Nanobody design against ribosomal protein uL11

The nanobody covered an exposed strand and neighbouring helices on large ribosomal subunit protein uL11 from Mycoplasmatota, a surface mixing acidic side chains with nonpolar patches. All structures and binding effects here came from computational prediction, and none from experiment.

Target sequence: MAKKNVVRVAKLQFNAGQAKPGPALAGLGIVMPEFTRKFNDETKNRGDEPVPVKITVFKDKSFEFQLFTSPTSYKIKQAAKIESGSKKSKTEKVGKITFEQLREIAEYKLPDLNTESLDKAILTVYGTAMQMGVEVEGIEEFIQKQGGK

Starting nanobody: QVQLVESGGGLVQAGDSLRLSCAASGRNFSYYSMGWFRQALGKEREFVAVISGSGASTYYTDSVKGRFTISRDNAKNTVYLQMNSLKPEDTAVYYCARSKGNYVFVPPEEEKYAYWGQGTQVTVSS

Numbering is sequential along each chain rather than by an antibody scheme. In the starting design, CDR1 lay against target P111, with binder R27 forming a salt bridge to target E107. CDR2 serines hydrogen-bonded to target E42, while CDR3 paired its backbone with target strand residues F65 and L67. Each variant was built on and compared with the current lead, initially this design.

The Y31R+G101S variant showed much poorer predicted binding. In CDR1, arginine gave up the tyrosine's hydrogen bonds to target D112 and the L67 backbone and came near target R46, where like charges may have repelled. The new CDR3 serine hydrogen-bonded to target Q66, but the starting design stayed.

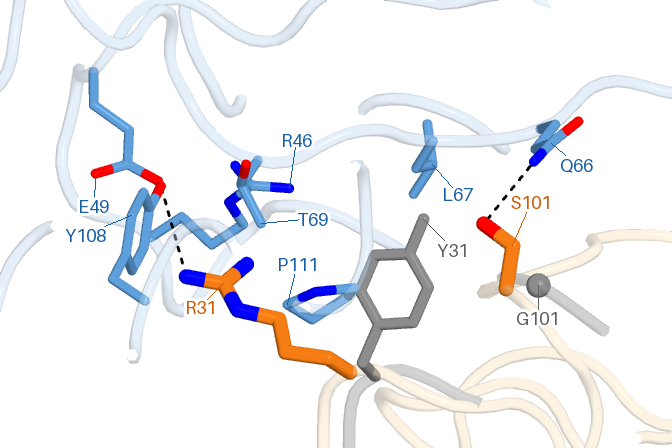
Y31R+G101S near target R46, Q66 and P111, with old side chains gray, new ones orange and target residues blue. In every panel, a dashed line is a polar contact in that particular model; the text follows the consensus of the predictions, so the two can differ.

S57G+V104G weakened the modelled interaction. Binder position 57 lost its hydrogen bonds to target E42. Position 104 kept its backbone pairing with target F65 but lost its packing, as did the tip of this stretch through the accompanying replacement.

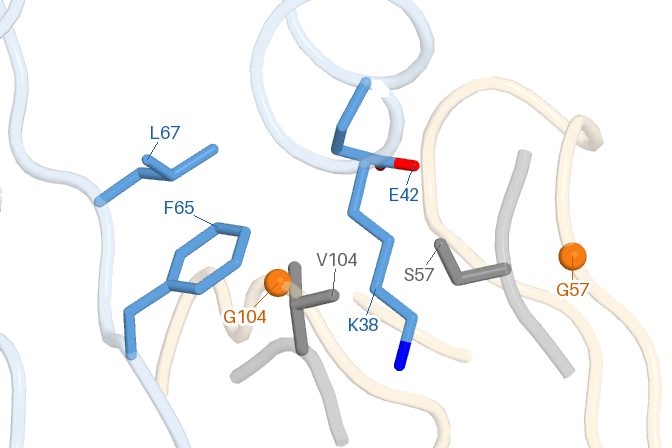
V104G and S57G near target E42 and F65.

The Y31F+S54A variant was expected to bind more avidly and became the current lead. Phenylalanine shed the tyrosine's hydrogen bonds but packed against target T69, Y108 and P111, suggesting that the ring mattered more than the hydroxyl. Binder G53, A54 and A56 now bonded to target E42 through their backbones, and N102 also reached it, while S57 let go. Neither replacement was tested alone.

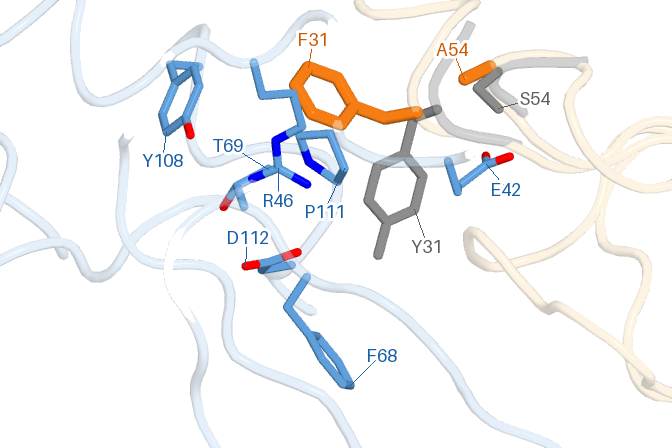
Y31F+S54A with target E42, T69, Y108 and P111.

S52E+N102S+F105M showed poorer computed binding. Binder E52 traded a hydrogen bond to target E42 for a likely repulsion, and S102 lost another bond to that carboxylate. Methionine touched only target E64, whereas phenylalanine had also covered E34, K38, F63 and F65.

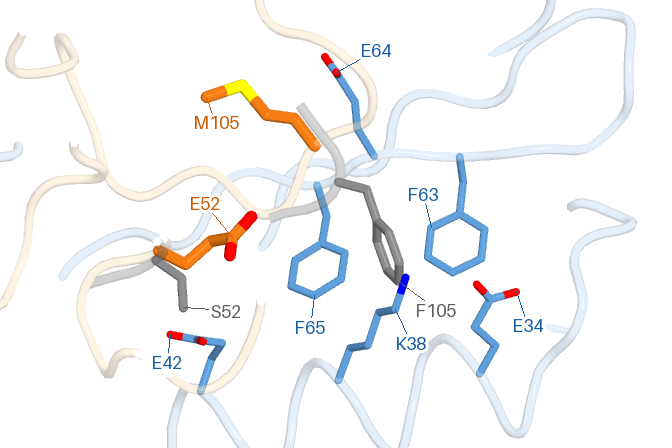
F105M and S52E near target K38, E42, E64 and F65.

The thing to know about R27K+G53S is that it greatly weakened the predicted interaction. Lysine kept the salt bridge to target E107, and serine added a hydrogen bond to target E42, so the contacts did not explain the drop. The CDR2 turn may have needed glycine's backbone freedom.

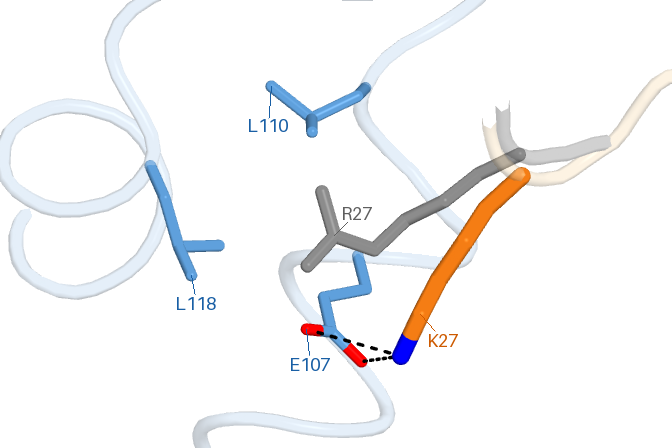
R27K beside target E107, L110 and L118.

The S52K+A54K+P107H variant was predicted to bind far less avidly than the current lead. Binder K52 formed a salt bridge with target E42, and H107 hydrogen-bonded to target E64. However, K54 made no lasting contact, and the backbone bonds from positions 53 and 54 to target E42 disappeared. Long side chains probably disrupted the loop's close fit, despite their complementary charge.

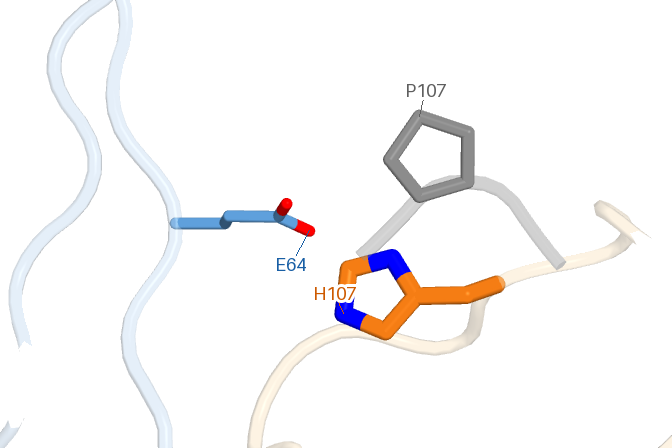
P107H beside target E64.

S52F+R98E+K100R showed much poorer modelled binding. Phenylalanine rested against target E42 but could not hydrogen-bond to it, and binder N102 also lost its bond there. The two CDR3 replacements removed only faint contacts, with target E116 and P111.

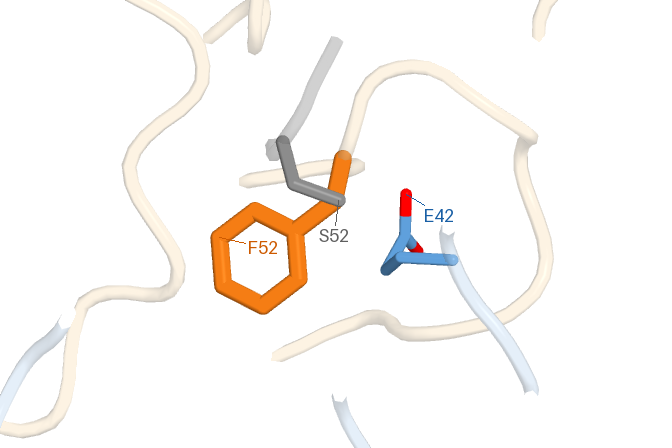
S52F beside target E42.

A54L+G101F+N102D sharply weakened the predicted interaction, and no reliable bound arrangement emerged. In the current lead, binder A54 and N102 both bonded to target E42, and G101 grazed target Q66. Added bulk and another negative charge were plausible causes, but there were no trustworthy new contacts to check.

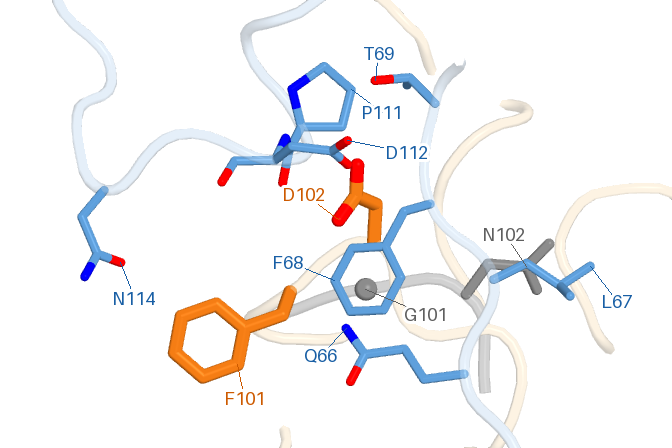
N102D and G101F laid onto the current lead's pose, near target Q66, L67 and D112.

The S52G+N102L+E109D variant was expected to bind far less avidly. Binder positions 52 and 102 both lost hydrogen bonds to target E42, although leucine preserved the backbone pairing with target L67. The shorter D109 no longer touched target K3. Binder S57 regained its bonds to target E42, apparently without making up the loss.

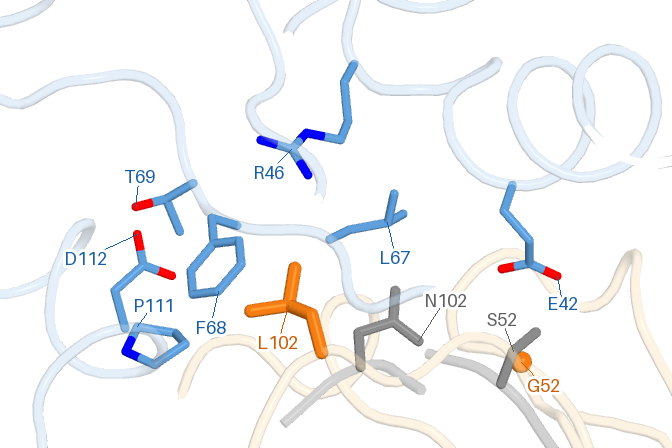
N102L and S52G near target E42 and L67.

Y32P+Y103L+V106K showed poorer predicted binding. Proline removed a CDR1 contact with target P111, and lysine lost the valine's packing against target E64. Leucine still lay against target Q66, so the two lost contacts offered the simpler explanation.

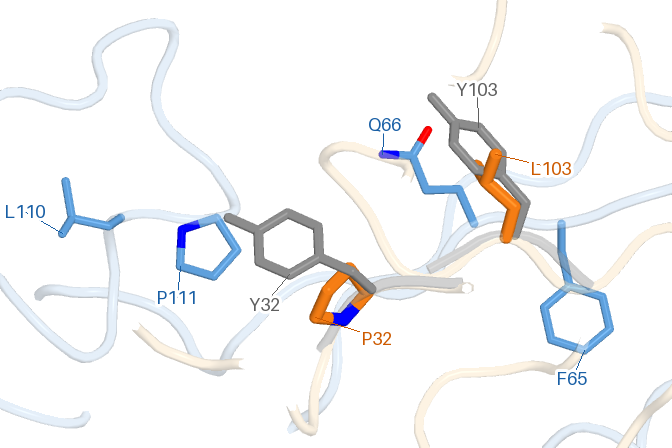
Y103L and Y32P near target Q66 and P111.

S57T+R98L weakened the computed interaction. Threonine, like serine, only brushed target K38 and E42, and leucine lost a marginal contact with target E116. The larger changes were in CDR1, where binder R27 and N28 released target E107 and N28 left P111. Binder R98 may have helped to position that loop.

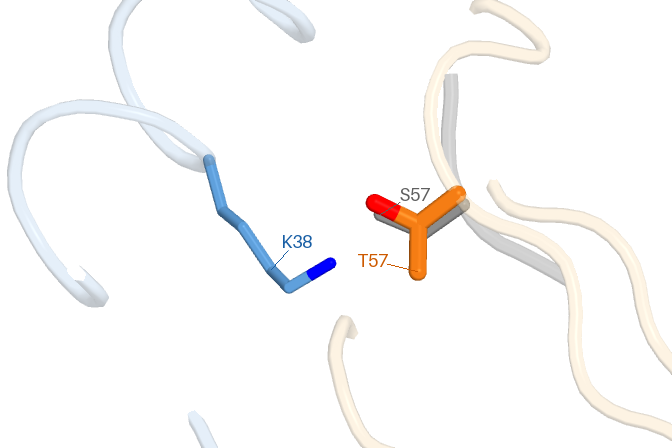
S57T beside target K38.

The K100Y+Y103R+V104T variant was predicted to bind less avidly than the current lead. Binder R103 gained a salt bridge to target E64 and a hydrogen bond to Q66, but binder K112 lost its own bridge to that glutamate. Threonine added a bond to the target F65 backbone while losing the packing against K38, and Y100 remained peripheral. The new polar contacts seemed largely to be trades.

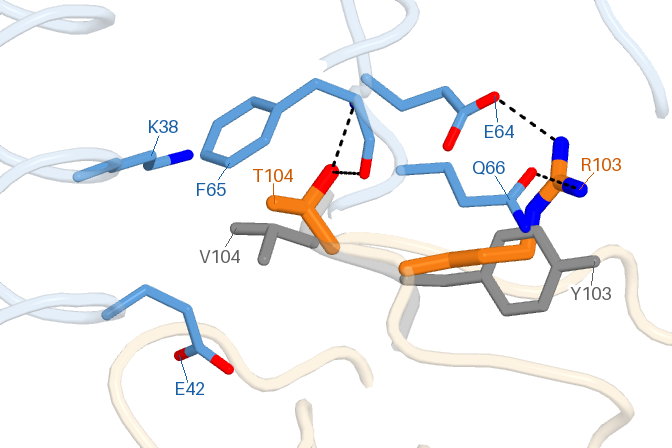
V104T and Y103R with target K38, E64, F65 and Q66.

G101A+F105V showed essentially unchanged modelled binding, and the current lead was retained. Alanine packed against target Q66, while valine kept the phenylalanine's contacts with target K38 and F63 to F65, losing only E34. An aromatic ring therefore appeared dispensable at binder position 105, at least alongside A101.

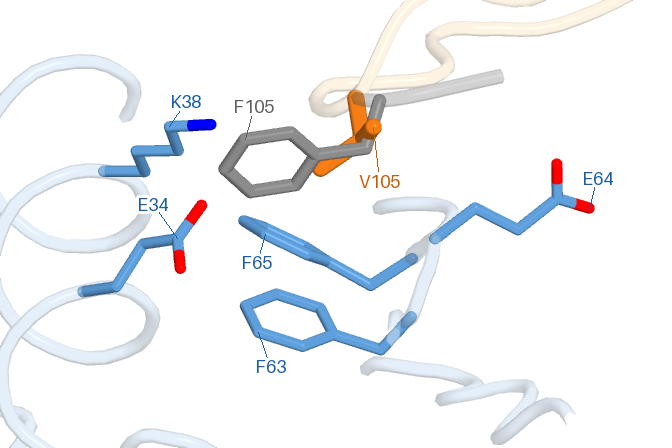
F105V near target E34, K38 and F63 to F65.

S52A+G53L greatly weakened the predicted interaction. Alanine touched target E42 without the serine's hydrogen bond, and leucine reached target L67. Binder N102 switched its bond from target E42 to Q66, and binder K112 lost its salt bridge. Filling the glycine position may have disturbed the network around the target glutamate.

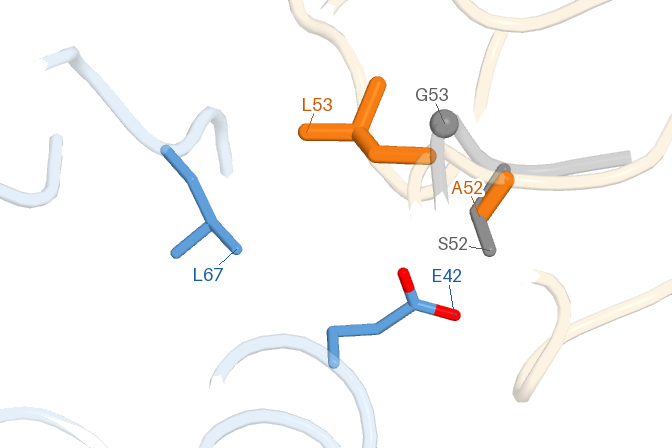
G53L+S52A near target E42 and L67.

The S52T+A56S+S99A variant was expected to bind more avidly and became the current lead. Threonine kept the hydrogen bond to target E42 and added packing. Binder S56 retained the alanine's contacts with target D41 and E42 and added bonds to both the side chain and backbone of E42. Position 99 had no lasting target contact before or after. The small hydroxyl groups probably explained the gain, though no replacement was isolated.

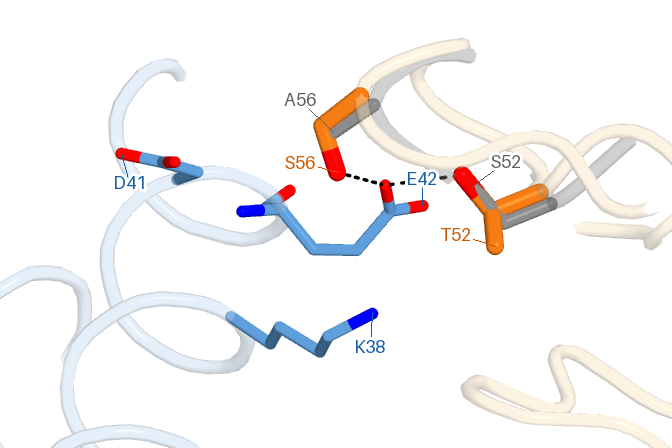
A56S and S52T with target K38, D41 and E42.

N28K+F31I+R98N showed much poorer computed binding. Lysine lost the asparagine's bond to the target E107 backbone and its packing on P111. Isoleucine touched only target P111, whereas the ring had also covered L67, F68 and T69. Position 98 lost its faint target contact and, as with R98L, binder R27 lost its salt bridge. The current lead stayed.

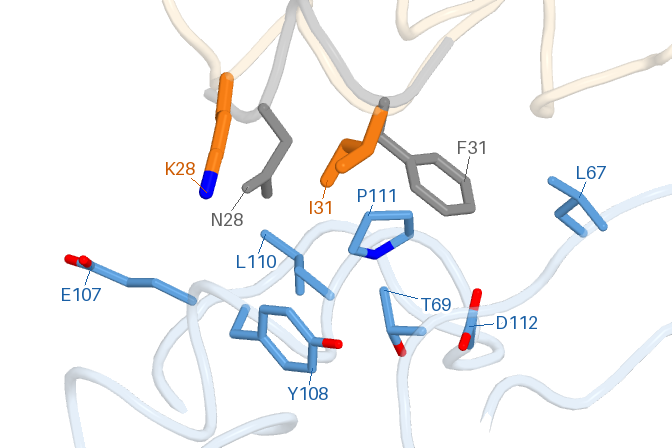
F31I and N28K near target L67, T69, E107 and P111.

S30G+Y103F left the predicted interaction about the same and was not carried forward. Binder position 30 had no steady contact in either form. Phenylalanine packed against target Q66 as tyrosine had, suggesting that the hydroxyl contributed little.

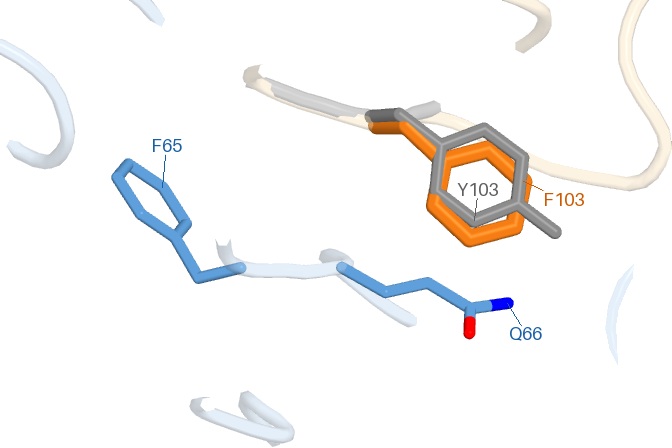
Y103F beside target F65 and Q66.

The best design overall was Y31F+S54A+S52T+A56S+S99A, which had a confidently modelled interface and better predicted binding than the start.

Final nanobody: QVQLVESGGGLVQAGDSLRLSCAASGRNFSFYSMGWFRQALGKEREFVAVITGAGSSTYYTDSVKGRFTISRDNAKNTVYLQMNSLKPEDTAVYYCARAKGNYVFVPPEEEKYAYWGQGTQVTVSS

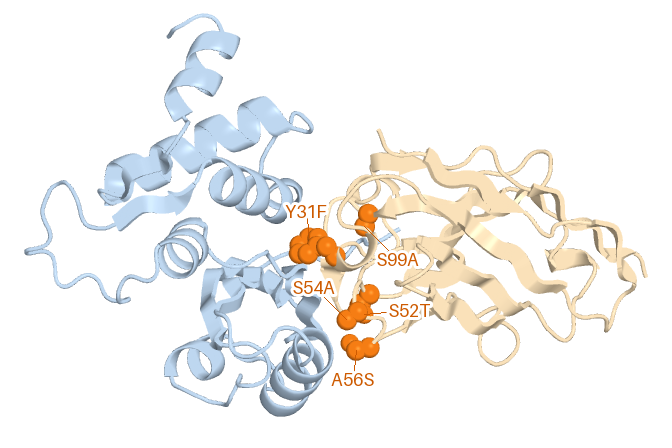
The final complex, with the target pale blue, the binder pale orange and side chains that differ from the start as orange spheres.

The predictions favored surrounding target E42 with small, neutral hydrogen-bond donors: threonine or serine at binder position 52, serine at 56, asparagine at 102, and the backbone of G53 and A54. The target patch around T69 and P111 suited an aromatic ring at binder position 31, with R27 and N28 holding E107 nearby. Along the target strand, the preferred arrangement was backbone pairing from binder N102 and V104, a ring at 103, phenylalanine or valine at 105, and a salt bridge from K112 to target E64.

Replacements to avoid were those that removed the hydroxyl at binder position 52, put any side chain at 53, put a large one at 54, or displaced R98, N102 or V104. All fared worse in the predictions, although always alongside other replacements, so individual blame remained an inference. New salt bridges that came at the expense of existing contacts did not improve predicted binding.